# Side-chain changes in a minibinder against molybdopterin synthase

The target is the molybdopterin synthase catalytic subunit.

Target sequence: MESAGSAKRFEGEHSLSEHGVYVSLTYDKLDVTKAMGRVKSPKAGAVVLFAGCTRDNFQSKTVTHLAYSTYAPLALRSLYSIATDVQQRHGLEGIAITHRLGRVDIGEESILIALSAPHRKAGWAAGEECLEQVKDRVEIWKEEWFEDGGMWRSNRDGQAGVPVV

Starting binder: MSKEEEQVITILRAMIFVVQKPPMNINNLKELFEDLKEIIPKVEADEEILRLEEAVIEALEKYIANGGKNPEDLKELLKVLEELIEALENR

Predicted starting complex, target first:
Amino acid sequence: MESAGSAKRFEGEHSLSEHGVYVSLTYDKLDVTKAMGRVKSPKAGAVVLFAGCTRDNFQSKTVTHLAYSTYAPLALRSLYSIATDVQQRHGLEGIAITHRLGRVDIGEESILIALSAPHRKAGWAAGEECLEQVKDRVEIWKEEWFEDGGMWRSNRDGQAGVPVV
Amino acid sequence: MSKEEEQVITILRAMIFVVQKPPMNINNLKELFEDLKEIIPKVEADEEILRLEEAVIEALEKYIANGGKNPEDLKELLKVLEELIEALENR
């Protein structure tokens, strides 16, 4: 049993998994094959995957990496609520949302959303909705770090940050 | 910085996130408030930190009592949340 985190990081992965829904928070690199494997089903003719990746720029400045922080009990519950709701409303076989915390370098994934559906149209619709709800509602905040050493902190993913330092 | 201080700062930042995101989810704020009350006694606090903790608690109680709908209570809450974070980070 893990007894402590570093810089108040929990070690390993915090996850919830029931009824074809899997949500997790982790400091480890994300694994696309594992995410897809969690949702595959003989009853699903489609799997849809979205991967959010760190870009090398923001507002004409060169980004070196992103860093993500959260209060895990709250974010995990919000992810589970979103995933369960999307699964039920779109008739998905499975849905998996994994969000990475801590440092995410250029080209690495900060989020994977994988879901499976009987047919592709429900899968695409669910994927778009799920991503929008995660960005709008989940209590994960982002820092963008720049080549010149500056940093911006955002109170939600997708909002413009405010300078710190 | 102690582990308990880092945990308090994380909760305070989550509170700021929750109160600034419309529509404001008061049940999430109440849950964070309960978590904050549980951890605060575990933080070693000088007189200034104790004063700021009390100010945060009072501001939370006032904001929540009005259903999270009073802009002046929100302004005061954000001020004291940020002040406590800064005080803890500068120890």

Every structure and every effect on binding described here comes from a model's assessment of the interface, and none has been measured.

## The first helix and the loop that follows

The first mutant puts glutamate in place of Lys21 in the starting binder, our initial template, and is predicted to be neutral. This loop lysine hydrogen-bonds to the backbone of target Asp136 and touches Arg137, but sits near the target's positive Arg156. Glutamate trades those contacts for a salt bridge to Arg156 as the binder shifts. Gain and loss may cancel, and the template keeps lysine.

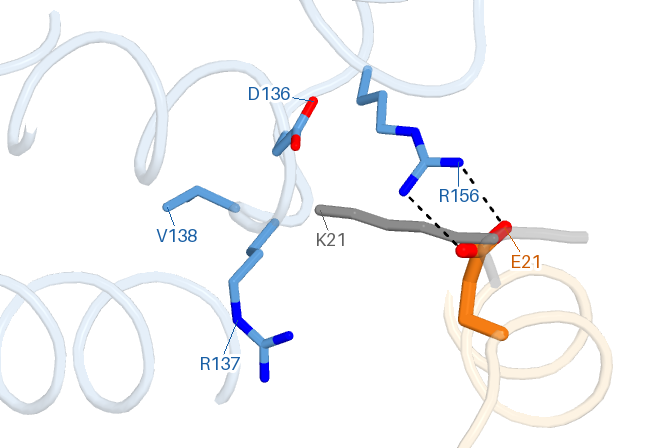
Glutamate (orange) in place of Lys21 (gray), with target Asp136, Arg137, Val138 and Arg156 in blue. Throughout, dashed lines are the polar contacts of just the one model drawn; the description keeps to bonds found in a majority of the models.

Glutamine in place of Lys3 leaves predicted affinity about the same. The lysine, early in helix 1, has no stable partner, whereas glutamine rests against target Lys8. Elsewhere, binder Asn28 loses its hydrogen bond to target Arg77. The mutation is not kept.

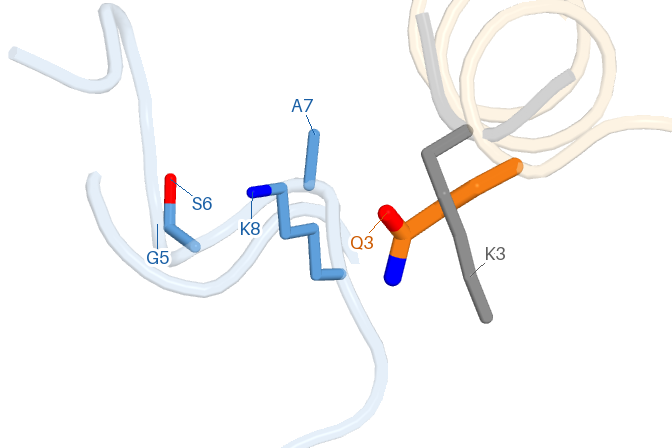
Glutamine in place of Lys3, beside target Ser6, Ala7 and Lys8.

## The helices facing target Tyr71 and Trp141

With phenylalanine in place of Ile11 and leucine in place of Asp35, the design is less likely to bind, by the model. Both original residues touch target Tyr71, from helices 1 and 2 respectively, and the aspartate also hydrogen-bonds to it. The mutant cannot be placed reliably and is set aside. Added bulk or the missing hydrogen bond could be responsible, but the two mutations cannot be separated.

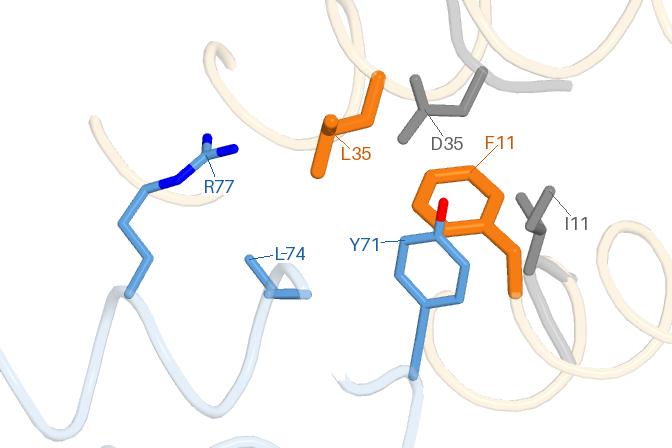
Phenylalanine in place of Ile11 and leucine in place of Asp35, with target Tyr71, Leu74 and Arg77.

Phenylalanine in place of Leu32 is predicted to be neutral, so leucine stays. Either side chain reaches from helix 2 to target Tyr71 and Leu74. The binder shifts, bringing its Gln7 and Thr10 against target Phe10, but giving up contact between its Ala14 and target Trp141, along with the hydrogen bond from its Lys21. The ring seems to be accommodated without net benefit.

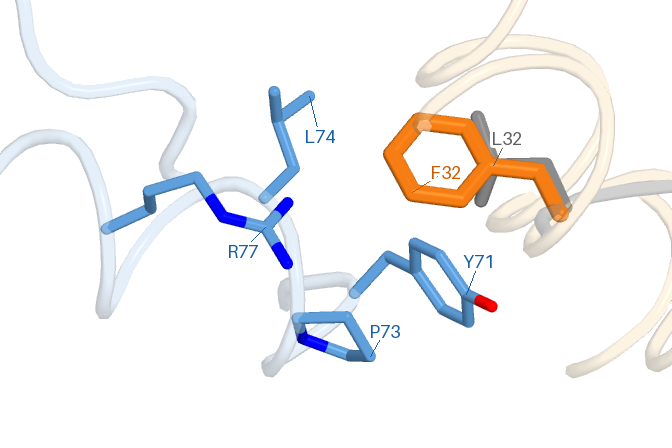
Phenylalanine in place of Leu32 near target Tyr71, Pro73 and Leu74, with the old binder superimposed on the new pose.

Aspartate in place of Phe17 also makes little difference to predicted affinity and is not adopted. The helix 1 ring lies against target Val138, Glu139 and Asn155. In a shifted pose, aspartate still touches the target's Glu139, hydrogen-bonds to its Trp141 and pairs with its Arg156. These polar interactions plausibly make up for the lost packing.

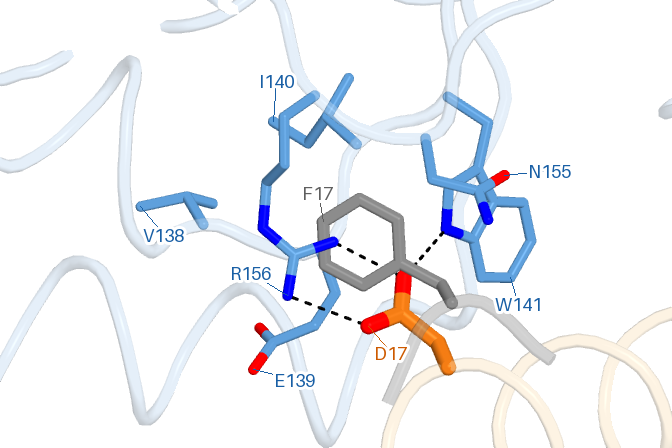
Aspartate in place of Phe17, among target Val138, Glu139, Trp141, Asn155 and Arg156.

A mutant with leucine in place of both Glu6 and Ala14 is predicted to be strongly deleterious. In helix 1 of the template, Glu6 only grazes target Ala7 and Lys8, while Ala14 sits against target Tyr71 and Trp141. The model finds no convincing arrangement for the mutant, which is dropped. Crowding at the more central position 14 is a reasonable suspicion, though neither mutation is tested alone.

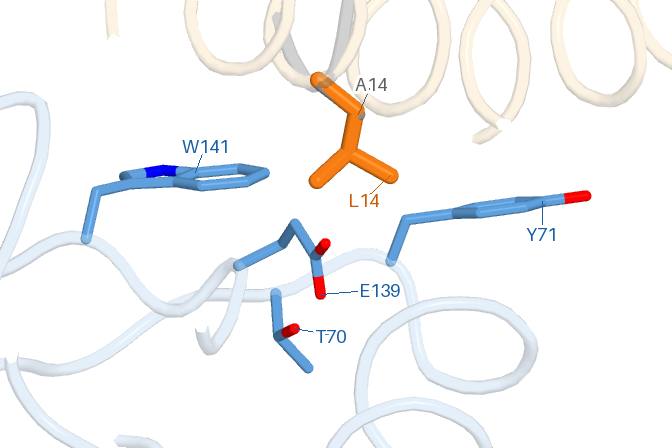
Leucine in place of Ala14, overlaid on the template's pose, with target Thr70, Tyr71, Glu139 and Trp141.

Asparagine in place of Glu31 leaves the design about as likely to bind, by the model. The salt bridge from helix 2 to target Arg77 dwindles to a glancing contact, the binder moves, and its Asn28 stops hydrogen-bonding to that arginine. The contacts do not explain why these losses cost so little. The template is unchanged.

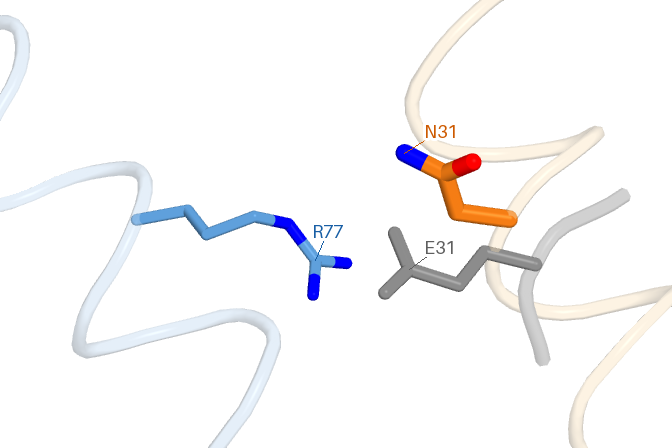
Asparagine in place of Glu31, beside target Arg77.

Isoleucine in place of Ala14 gives higher predicted affinity, and this mutant becomes the template. Where alanine touches target Tyr71 and Trp141, isoleucine meets Thr70, Tyr71 and Glu139. The binder resettles: its Thr10 and Ile11 leave target Tyr71, its Gln7 and Thr10 reach target Phe10, and its Thr10 also meets target Thr70. A side chain branched close to the backbone may fill this space particularly well. The earlier leucine hints that shape matters as well as size, although it came with a second mutation.

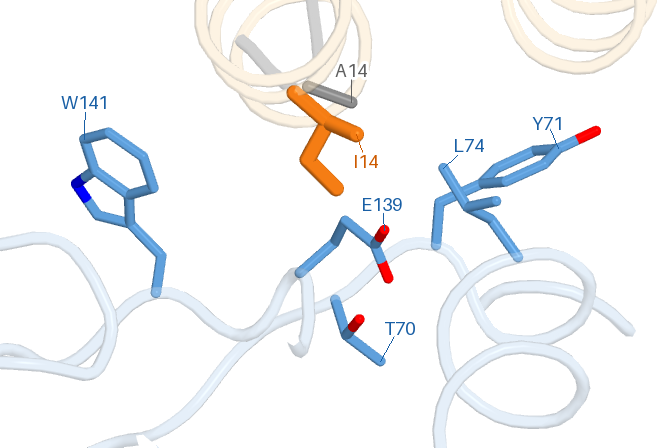
Isoleucine in place of Ala14, with target Thr70, Tyr71, Glu139 and Trp141.

## Around target Arg77 and Glu139

On this template, aspartate in place of Glu31 lowers predicted affinity sharply and is rejected. The glutamate now lies against target Tyr71 as well as bridging to Arg77, while the mutant has no dependable placement. Aspartate keeps the charge but is a methylene shorter, so reach may be the problem. Since the similarly short asparagine is tolerated in the starting binder, any such requirement seems to belong to the resettled pose.

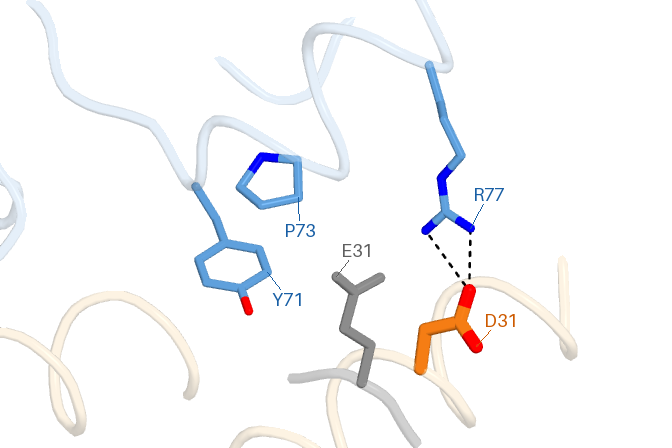
Aspartate in place of Glu31, with target Tyr71, Pro73 and Arg77.

Isoleucine in place of Phe17 makes the design far more likely to bind, by the model, and is carried forward. In the template, the ring contacts target Arg137 and Glu139; isoleucine keeps Glu139 and exchanges Arg137 for Trp141 and Asn155. Binder Arg13 gains a salt bridge to target Glu143 and stops pressing against target Arg153, while binder Lys21 loses a salt bridge to target Asp136. The compact hydrophobic side chain probably seats helix 1 better against the strand bearing the tryptophan.

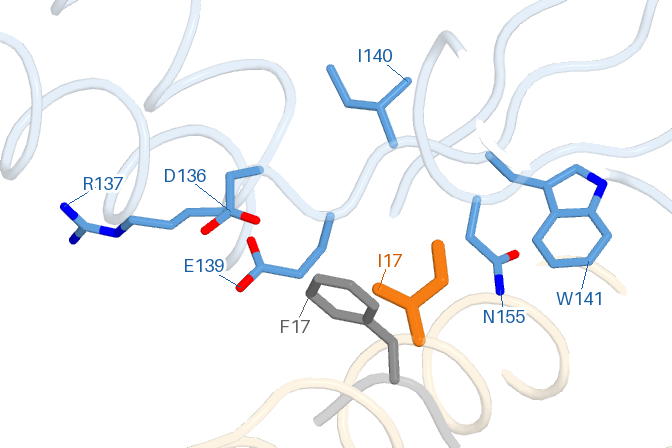
Isoleucine in place of Phe17, with target Arg137, Glu139, Trp141 and Asn155.

With histidine in place of Glu31, predicted affinity is much lower, and glutamate is retained. Its contact with target Tyr71 and salt bridge to Arg77 give way to a complex too uncertain to interpret. A rigid, mostly uncharged ring is presumably a poor substitute for a flexible acid here.

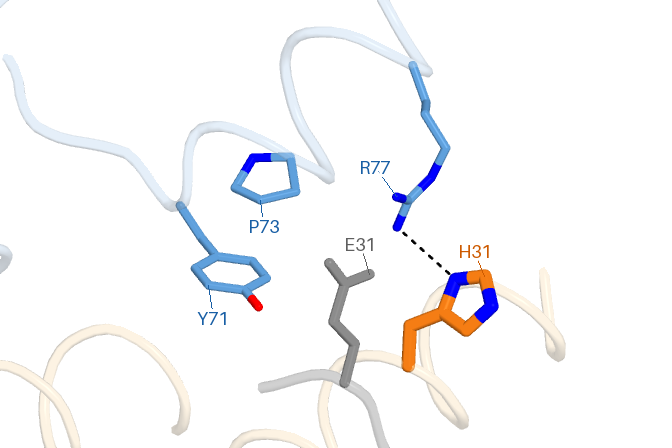
Histidine in place of Glu31, with target Tyr71, Pro73 and Arg77.

## The polar margins of the interface

Lysine in place of Arg13, together with alanine in place of Asp35, is predicted to be beneficial, and both enter the template. In helix 1, lysine preserves the arginine's contact with target Trp141 and salt bridge to Glu143, and remains near the like-charged Arg153. In helix 2, alanine still touches target Tyr71 but gives up the aspartate's hydrogen bond to it and salt bridge to target Arg9. Binder Glu38 takes over pairing with Arg9, while binder Thr10 and Ile16 gain contacts with target Ser69 and Trp141, respectively. The benefit may come from this wider adjustment, and neither mutation can be credited alone.

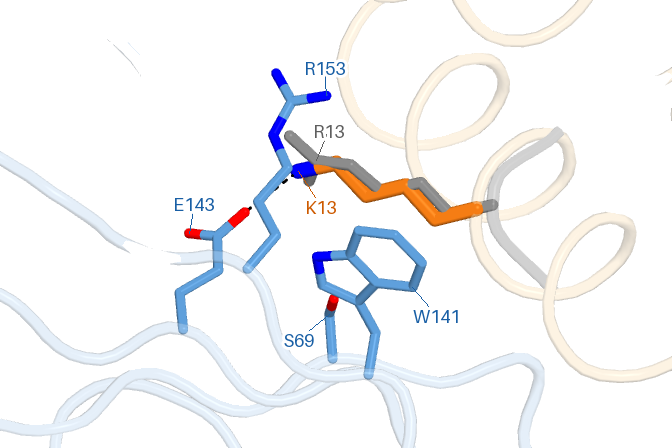
Lysine in place of Arg13, with target Ser69, Trp141, Glu143 and Arg153.

Leucine in place of Lys21 leaves the design far less likely to bind, by the model, and is discarded. The loop loses its hydrogen bond to the backbone of target Asp136, and the binder adopts a different pose, with leucine against target Trp152, Arg153, Gly161 and Val162. Given that glutamate is tolerated in the starting binder, this position may need a polar partner more than a particular charge.

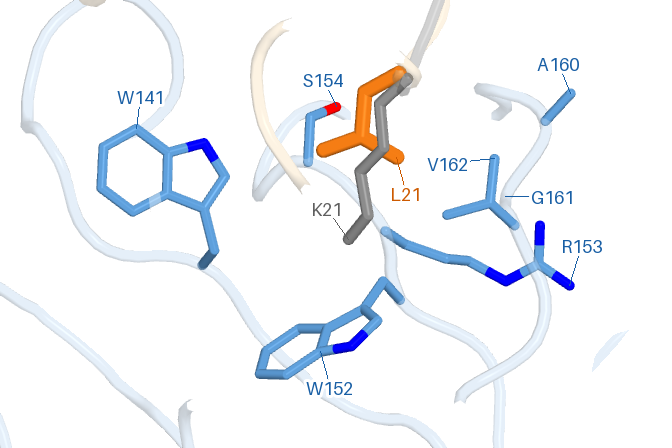
Leucine in place of Lys21 near target Trp152, Arg153, Gly161 and Val162, with the old binder superimposed on the new pose.

Glutamine in place of Glu31 is predicted to be deleterious, so the template stands. Glutamine keeps the contact with target Tyr71, but offers Arg77 a hydrogen bond instead of a salt bridge. Binder Gln7, Thr10 and Ile11 also come away from target Phe10. With side-chain length preserved, the result suggests that the charge itself matters in this template.

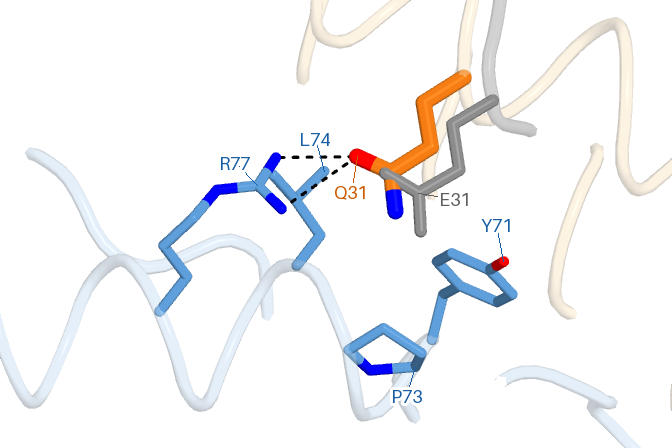
Glutamine in place of Glu31, with target Tyr71, Pro73, Leu74 and Arg77.

Glutamate in place of Asn28 lowers predicted affinity and is not kept. This helix 2 position still touches target Leu74, but loses its hydrogen bond to Arg77 and brings a negative charge near target Glu139. Binder Lys21 gains a salt bridge to that same glutamate, while helix 1 again loses its hold on target Phe10. Repulsion and lost contacts apparently outweigh the new pairing.

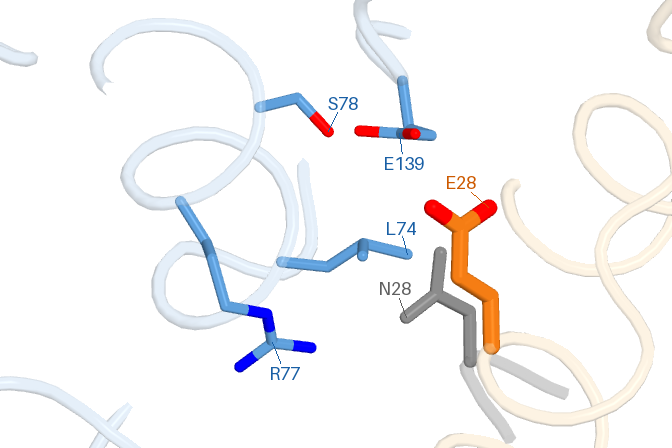
Glutamate in place of Asn28, with target Leu74, Arg77, Ser78 and Glu139.

## The interface as a whole

The best design has lysine in place of Arg13, isoleucine in place of both Ala14 and Phe17, and alanine in place of Asp35. Its interface is modelled with confidence, and its predicted affinity is far higher than the starting binder's.

Final binder: MSKEEEQVITILKIMIIVVQKPPMNINNLKELFEALKEIIPKVEADEEILRLEEAVIEALEKYIANGGKNPEDLKELLKVLEELIEALENR

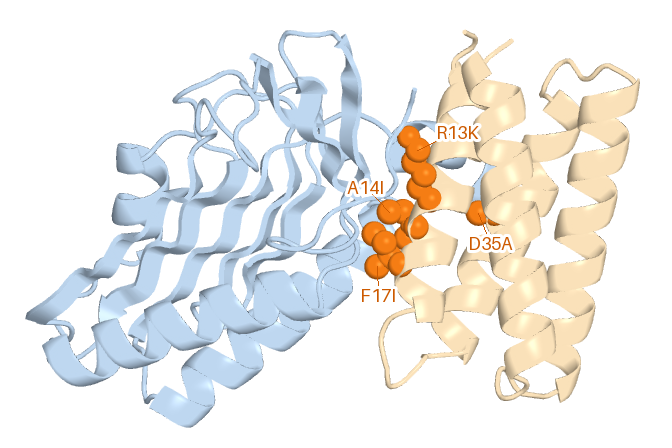
The final complex, with the target pale blue, the binder pale orange and the side chains that differ from the start as orange spheres.

The predictions favor a compact hydrophobic center on helix 1, with isoleucine at position 14 against target Thr70, Tyr71, Glu139 and Ile140, and isoleucine at 17 reaching target Trp141 and Asn155. Binder Gln7, Thr10 and Ile11 extend this surface to target Phe10, while binder Leu32 helps cover target Tyr71. Lysine at 13, bridging to target Glu143, and a small alanine at 35 are favored as a pair.

Around that center, the model prefers well-matched polar groups: glutamate at 31 and asparagine at 28 for target Arg77, and lysine at 21 for the backbone of target Asp136. Once the isoleucines begin to set the pose, the predictions argue against shortening or neutralizing the side chain at 31, putting an acid at 28, or putting leucine at 21. They also disfavor phenylalanine at 11 with leucine at 35, and leucines at both 6 and 14, so added hydrophobic bulk appears useful only where its shape suits the target.